# Side-chain replacements in a minibinder against a type IV Mrr restriction endonuclease domain protein

Target, an Mrr domain-containing protein: MMVDVRAKGATAETKIRNELRLATGLKWERTPGSGALDEKHGLKGDLYIPNEKNIFCVECKHYADDHFTSTLLTSKNPQIIDWWQQAIRQGKQVGRKPLLLFKHDRSKVFAAYEDMPDNDYRFVFLNLLGYNFYISLMSEWLKFENPKFIE

Starting binder: MKFKKSKGFGMIVLYADEDGKLKIISPENTTEKPIPSKIKLSDFLEGKVDEKVKNPEVDLSKFKRYIVIRIKVKKN

Modelled complex:
Amino acid sequence: MMVDVRAKGATAETKIRNELRLATGLKWERTPGSGALDEKHGLKGDLYIPNEKNIFCVECKHYADDHFTSTLLTSKNPQIIDWWQQAIRQGKQVGRKPLLLFKHDRSKVFAAYEDMPDNDYRFVFLNLLGYNFYISLMSEWLKFENPKFIE
Amino acid sequence: MKFKKSKGFGMIVLYADEDGKLKIISPENTTEKPIPSKIKLSDFLEGKVDEKVKNPEVDLSKFKRYIVIRIKVKKN
């Protein structure tokens, strides 16, 4: 049976939100009407912290197959770059830094972020198609970098 | 691009050459090695790959696309 793509994305957003809540102690919520808000709400991204001045515009992506591979070096239009572009664009619309959280089926959550790690944890740095950014396990980024989410 | 040194960590560089062939630069590879057509980057971040790694000295500015992987250094 074909799974509703919107339902699958909402499930992944909820799982990522719950992980963020546990790791940060912050009241992360799903943005109402993710990616399709009308102008009266002015919200962008998939996750946010209500009643706070958010530093990040958070985009969540879930894919069935693992696209986080060395094929990024040769692919014409790598999906991860499209996702990163979306995170950047939405962040600019609301004056926030991009944060892309992504996973595939049964994987841990990965965080894509701009700033070079200041602390001791694993990362992958991508320099592709005019973009450059870091990817780590979200759990390690949260634990060891301990980024600031609220101004 | 300069990366901050981190005790107990080393780096692997992946790039595509002029012909689109995938290459790897690691401390143990003073010559190019055949690599699989597909390497799972998630495996490195999840600690599923054990490598003896030292920081390579390589000029990344000459590559159009590259990937730098920082992982924990394993001892003998």

In the starting model, the binder's fourth strand pairs with target F123 to N127. Its first helix faces target F68, F110 and V124, and its N-terminal segment reaches target M116 to R122. All structures are computed, and whether a change raises, lowers or preserves binding is judged by calculation, not measurement. Each mutant is compared with its parent, the best design so far.

## R65Q, Y66D and I67L

Due to R to Q at position 65, Y to D at 66 and I to L at 67, the predicted interaction is severely undermined. Binder Q65 lacks arginine's hydrogen bonds to the backbone of target L72 and S75. Binder D66 gains a hydrogen bond to target N127 but leaves target F125, while L67 adds contact with target V124. Losing the ring against F125 may be costly.

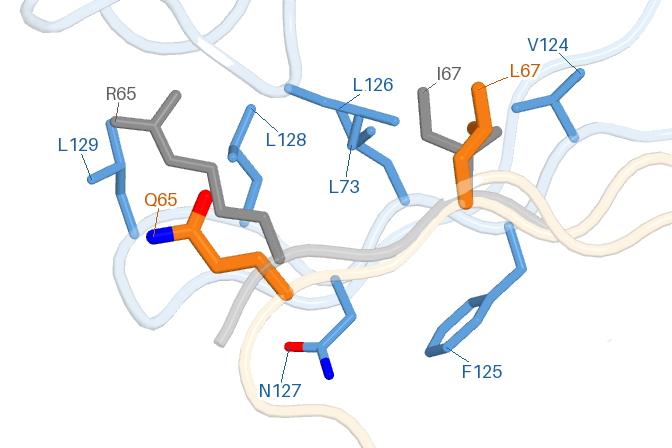
R65Q and I67L near target L73 and V124 to L129, with old side chains gray, new ones orange and target residues blue. Here and below, any dashes link polar atoms that lie close in one sampled model; only those that persist from model to model count as bonds in the text.

## A16F, L45Q and I69L

With A to F at position 16, L to Q at 45 and I to L at 69, predicted affinity falls. Binder F16 reaches target L73 and T74, and L69 keeps contact with target V124. Binder Q45 bonds to the backbone of target I135 but loses contacts that include target F68. A polar amide probably suits this largely hydrophobic pocket less than leucine.

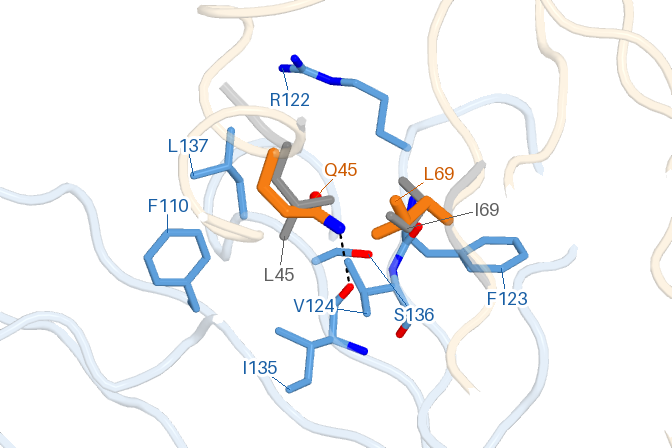
L45Q and I69L near target F110, V124 and I135.

## M11E, L14Y and R70K

The mutant with M to E at position 11, L to Y at 14 and R to K at 70 is predicted to bind less strongly than the parent. Binder positions 11 and 14 are marginal contacts. Binder K70 keeps the charge but loses the hydrogen bonds to the backbone of target N119 and Y121, suggesting that arginine's branched donor group matters.

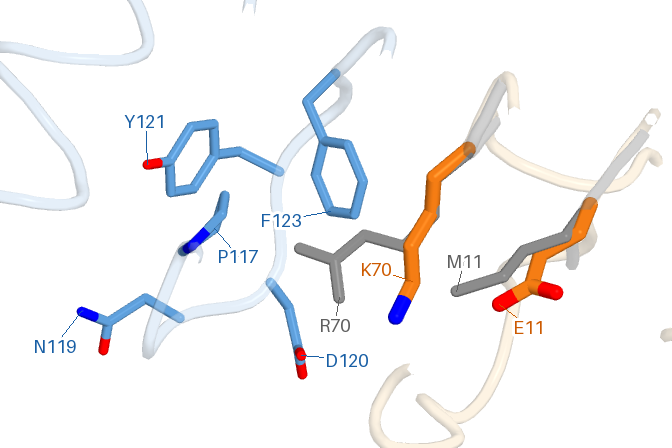
R70K and M11E near target N119, Y121 and F123.

## S42A, I67L and R70L

With S to A at position 42, I to L at 67 and R to L at 70, the binder is expected to bind far less avidly. Binder A42 cannot hydrogen-bond to target D66, nor L70 to target N119 and Y121. Binder L67 again adds target V124, but the lost polar contacts probably weigh more.

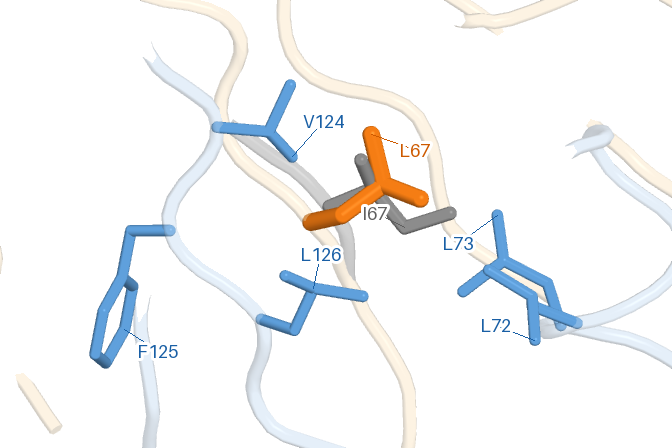
I67L near target L73, V124 and L126.

## F3V, K40V and R70W

The binder bearing F to V at position 3, K to V at 40 and R to W at 70 is predicted to stick far worse than the parent. Binder V3 loses phenylalanine's contacts with the aromatic cluster of target F123, F125 and Y134. Binder W70 retains target F123 without arginine's side-chain hydrogen bonds, and position 40 stays peripheral. Either loss could contribute.

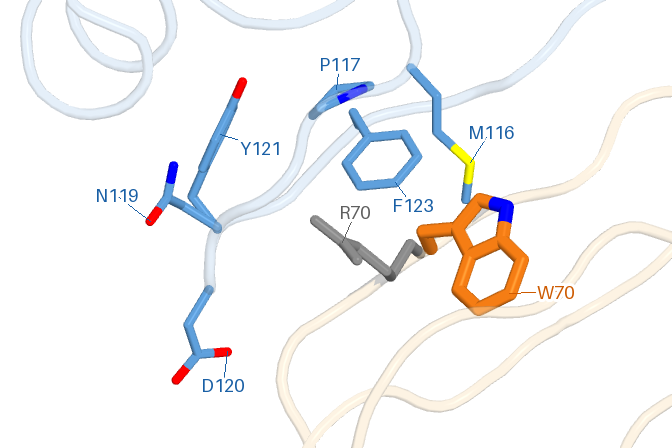
R70W near target N119, Y121 and F123.

## F3D, L22H and R70N

The replacements are F to D at position 3, L to H at 22 and R to N at 70, and the predicted outcome for binding is a decline. Binder H22 adds contact with target S70, but charged D3 leaves the aromatic cluster. Binder N70 bonds to target Y121 but not N119, apparently only a partial substitute for arginine.

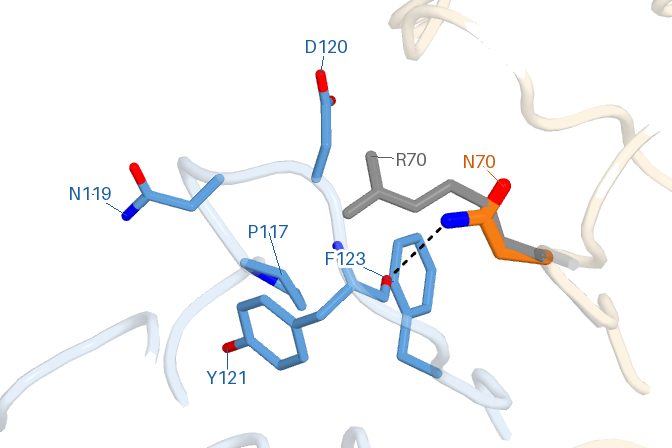
R70N near target N119, Y121 and F123.

## K64D, Y66E and R70Q

Due to K to D at position 64, Y to E at 66 and R to Q at 70, the modelled interaction is greatly weakened. Binder position 64 still only grazes target N127. Binder E66, like aspartate earlier, trades target F125 for a hydrogen bond to N127, and Q70 misses target N119. Both losses plausibly count.

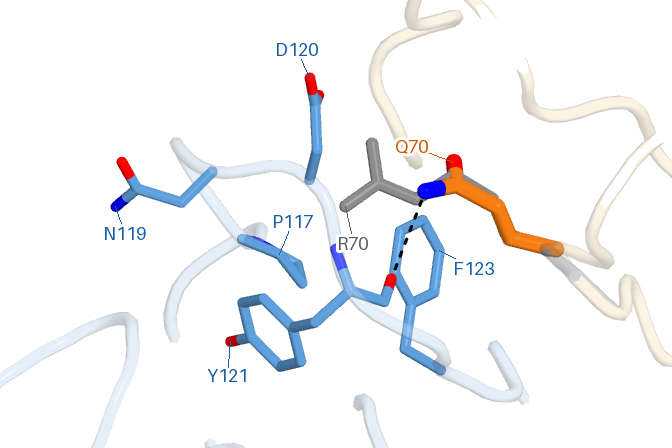
R70Q near target N119, Y121 and F123.

## Y15F, T30G and R65N

With Y to F at position 15, T to G at 30 and R to N at 65, predicted affinity rises, and this mutant becomes the parent. Binder F15 only brushes target L73, and G30 has no lasting contact. Binder N65 gives up arginine's bonds to target L72 and S75, keeps contact with L128 and bonds to the L129 backbone. Glutamine did not make that bond, so the shorter amide may fit better, although its effect is not isolated.

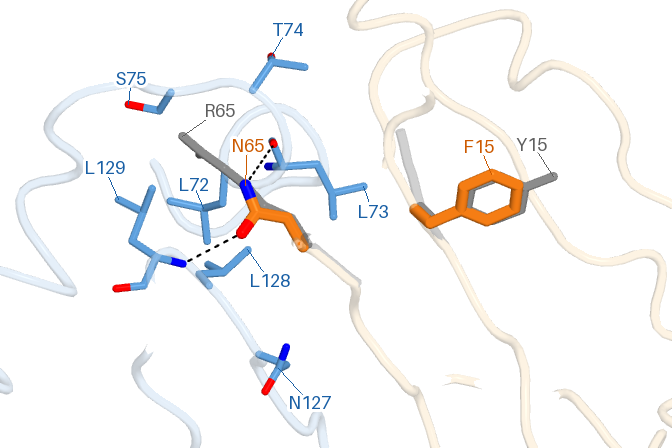
R65N and Y15F near target L73, L128 and L129.

## K2W, A16Y and Y66G

The mutant with K to W at position 2, A to Y at 16 and Y to G at 66 is predicted to bind much less strongly than the parent. Binder W2 and Y16 hardly reach the target. Binder G66 keeps its backbone pairing with target N127 but has no side chain to cover target F125, and glycine may also loosen the strand.

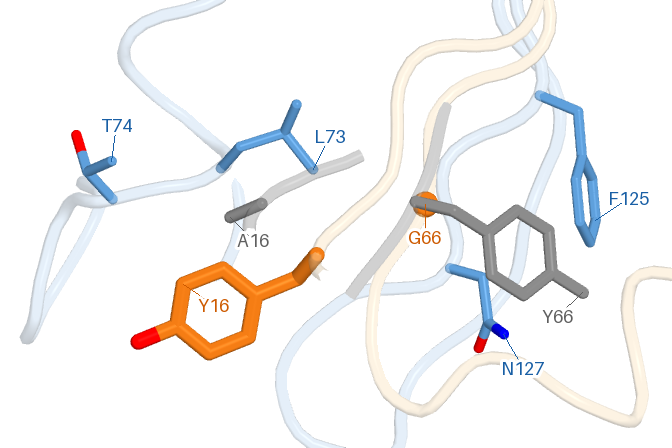
Y66G and A16Y near target L73, F125 and N127.

## A16E, K38P and Y66F

With A to E at position 16, K to P at 38 and Y to F at 66, the binder is expected to bind more avidly, and all three are carried forward. Binder E16 touches target T74 in place of L73. Binder P38 keeps target T71, loses T69 and may stiffen its loop. Binder F66 preserves the contacts with target F125 and N127, so the hydroxyl appears dispensable. The contacts do not reveal which replacement helps.

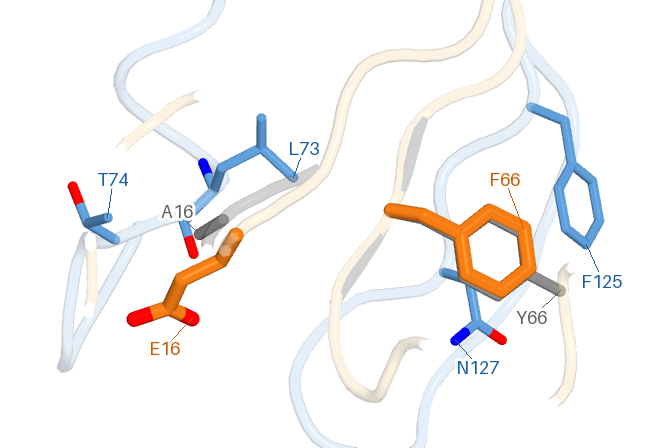
Y66F and A16E near target T74, F125 and N127.

## G30I, K33I and P38K

The binder bearing G to I at position 30, K to I at 33 and P to K at 38 is predicted to stick much worse than the parent. Neither isoleucine steadily contacts the target, and binder K38 regains target T69. The contacts do not explain the drop, which could arise from the binder's own conformation.

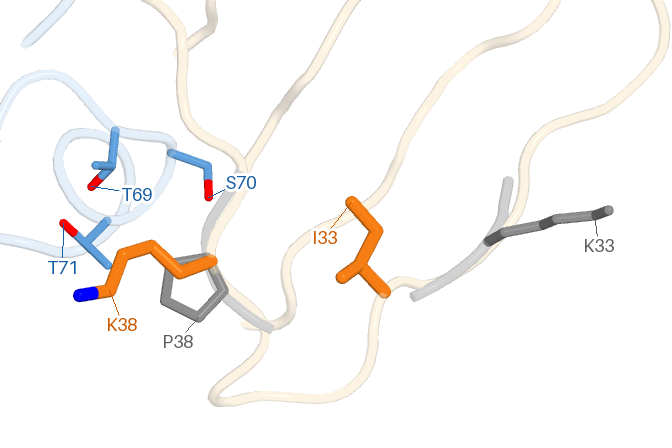
P38K and K33I near target T69 to T71.

## L14V, L22I and I39V

The replacements are L to V at position 14, L to I at 22 and I to V at 39. Predicted binding is essentially unchanged, and the parent is retained. Binder V14 meets target L73, I22 adds target S70, and V39 keeps its backbone bonds to S70. These positions seem to tolerate conservative aliphatic exchanges.

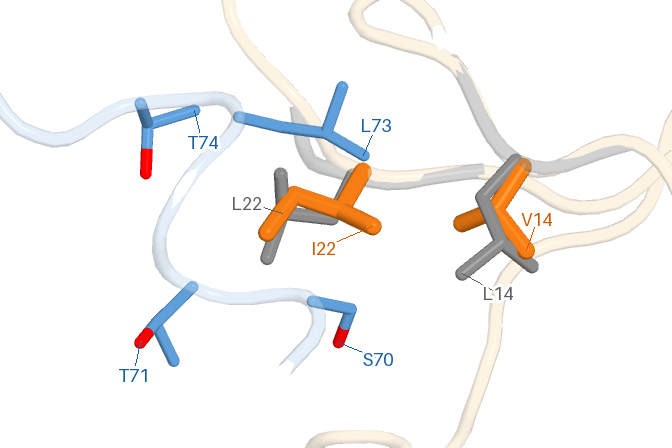
L22I and L14V near target S70, L73 and T74.

## M1I, L41F and I67K

Due to M to I at position 1, L to F at 41 and I to K at 67, the predicted interaction is sharply undermined. Binder I1 still meets target F125. Binder F41 extends to target S70, L72 and L73, possibly crowding the site. Binder K67 exchanges target L126 for L128 and puts a charge among leucines, which is probably unfavorable.

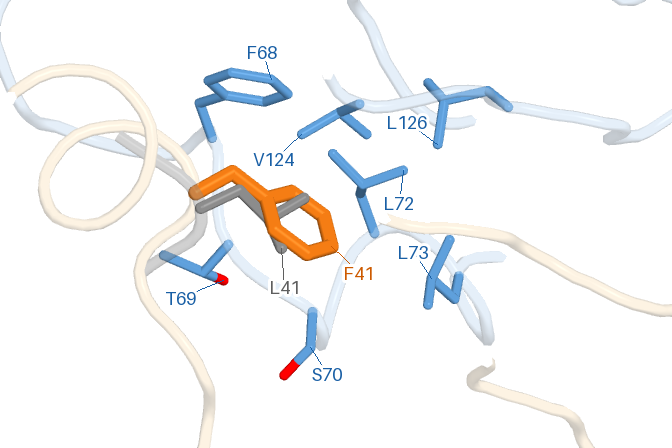
L41F near target F68, L72, L73 and V124.

## P27D, I35V and E57K

With P to D at position 27, I to V at 35 and E to K at 57, predicted affinity stays about where it was, and the parent stands. All three lie in binder loops, and only a glancing contact with target S70 disappears, consistent with a minor role in the interface.

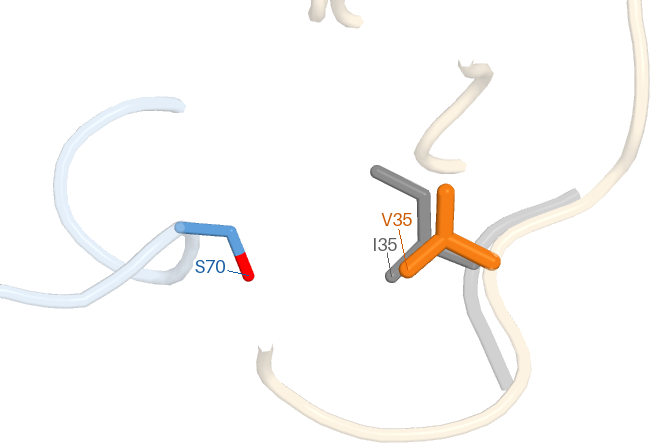
I35V near target S70.

## S42E, F66Y and V68I

The mutant with S to E at position 42, F to Y at 66 and V to I at 68 is predicted to bind less strongly than the parent. Binder Y66 keeps the same contacts, and I68 adds side-chain contact with target F125. Binder E42 trades its hydrogen bond to target D66 for one to H104. Placing a carboxylate near D66 may be the liability.

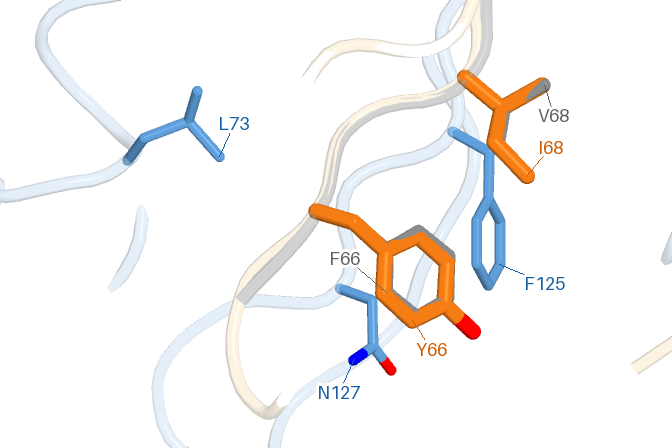
F66Y and V68I near target F125 and N127.

## G20L, I39Y and L41T

With G to L at position 20, I to Y at 39 and L to T at 41, the binder is expected to bind far less avidly. Binder L20 remains at the edge of target T74, and Y39 keeps its backbone bonds to target S70. Binder T41 loses target T69 and may underfill the space by F68 and V124. Binder S6 and F9 also lose contacts with target D120 to R122.

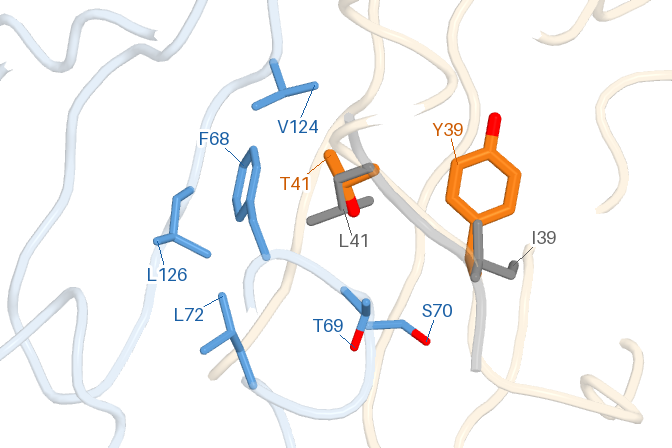
L41T and I39Y near target F68, S70 and V124.

## The resulting design and the target's preferences

The best design carries F15, E16, G30, P38, N65 and F66. It is predicted to bind far better than the starting binder, with a confidently modelled interface.

Final binder: MKFKKSKGFGMIVLFEDEDGKLKIISPENGTEKPIPSPIKLSDFLEGKVDEKVKNPEVDLSKFKNFIVIRIKVKKN

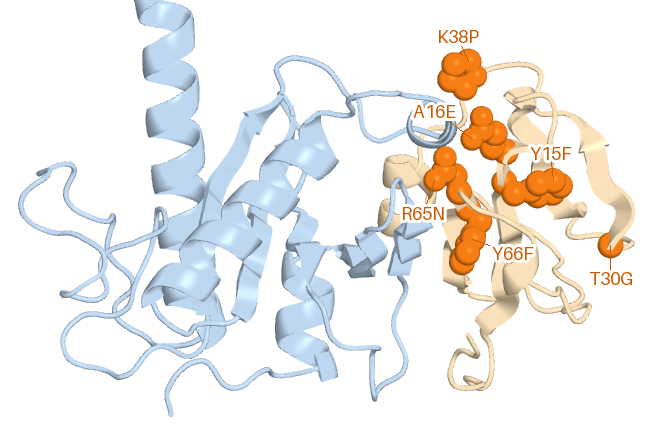
The final complex, with the target pale blue, the binder pale orange and side chains that differ from the start as orange spheres.

Because replacements are tested in groups, preferences at single positions are inferences. The predictions favor a binder strand paired with target F123 to N127. Along it, they favor asparagine at binder position 65, an aromatic ring at 66 against target F125, isoleucine at 67 against target L73 and L126, and arginine at 70 bonding to the backbone of target N119 and Y121.

Around that strand, they favor binder F3 on the target's aromatic cluster, leucines at 41 and 45 against target F68 and V124, and S42 bonded to target D66. Binder P38 and G30 are worth keeping, although the reason is unclear.

The predictions argue against replacing binder R70, removing the rings at 3 or 66, resizing L41, or putting polar side chains at 45 or 67. Extra contacts alone do not signal better predicted binding.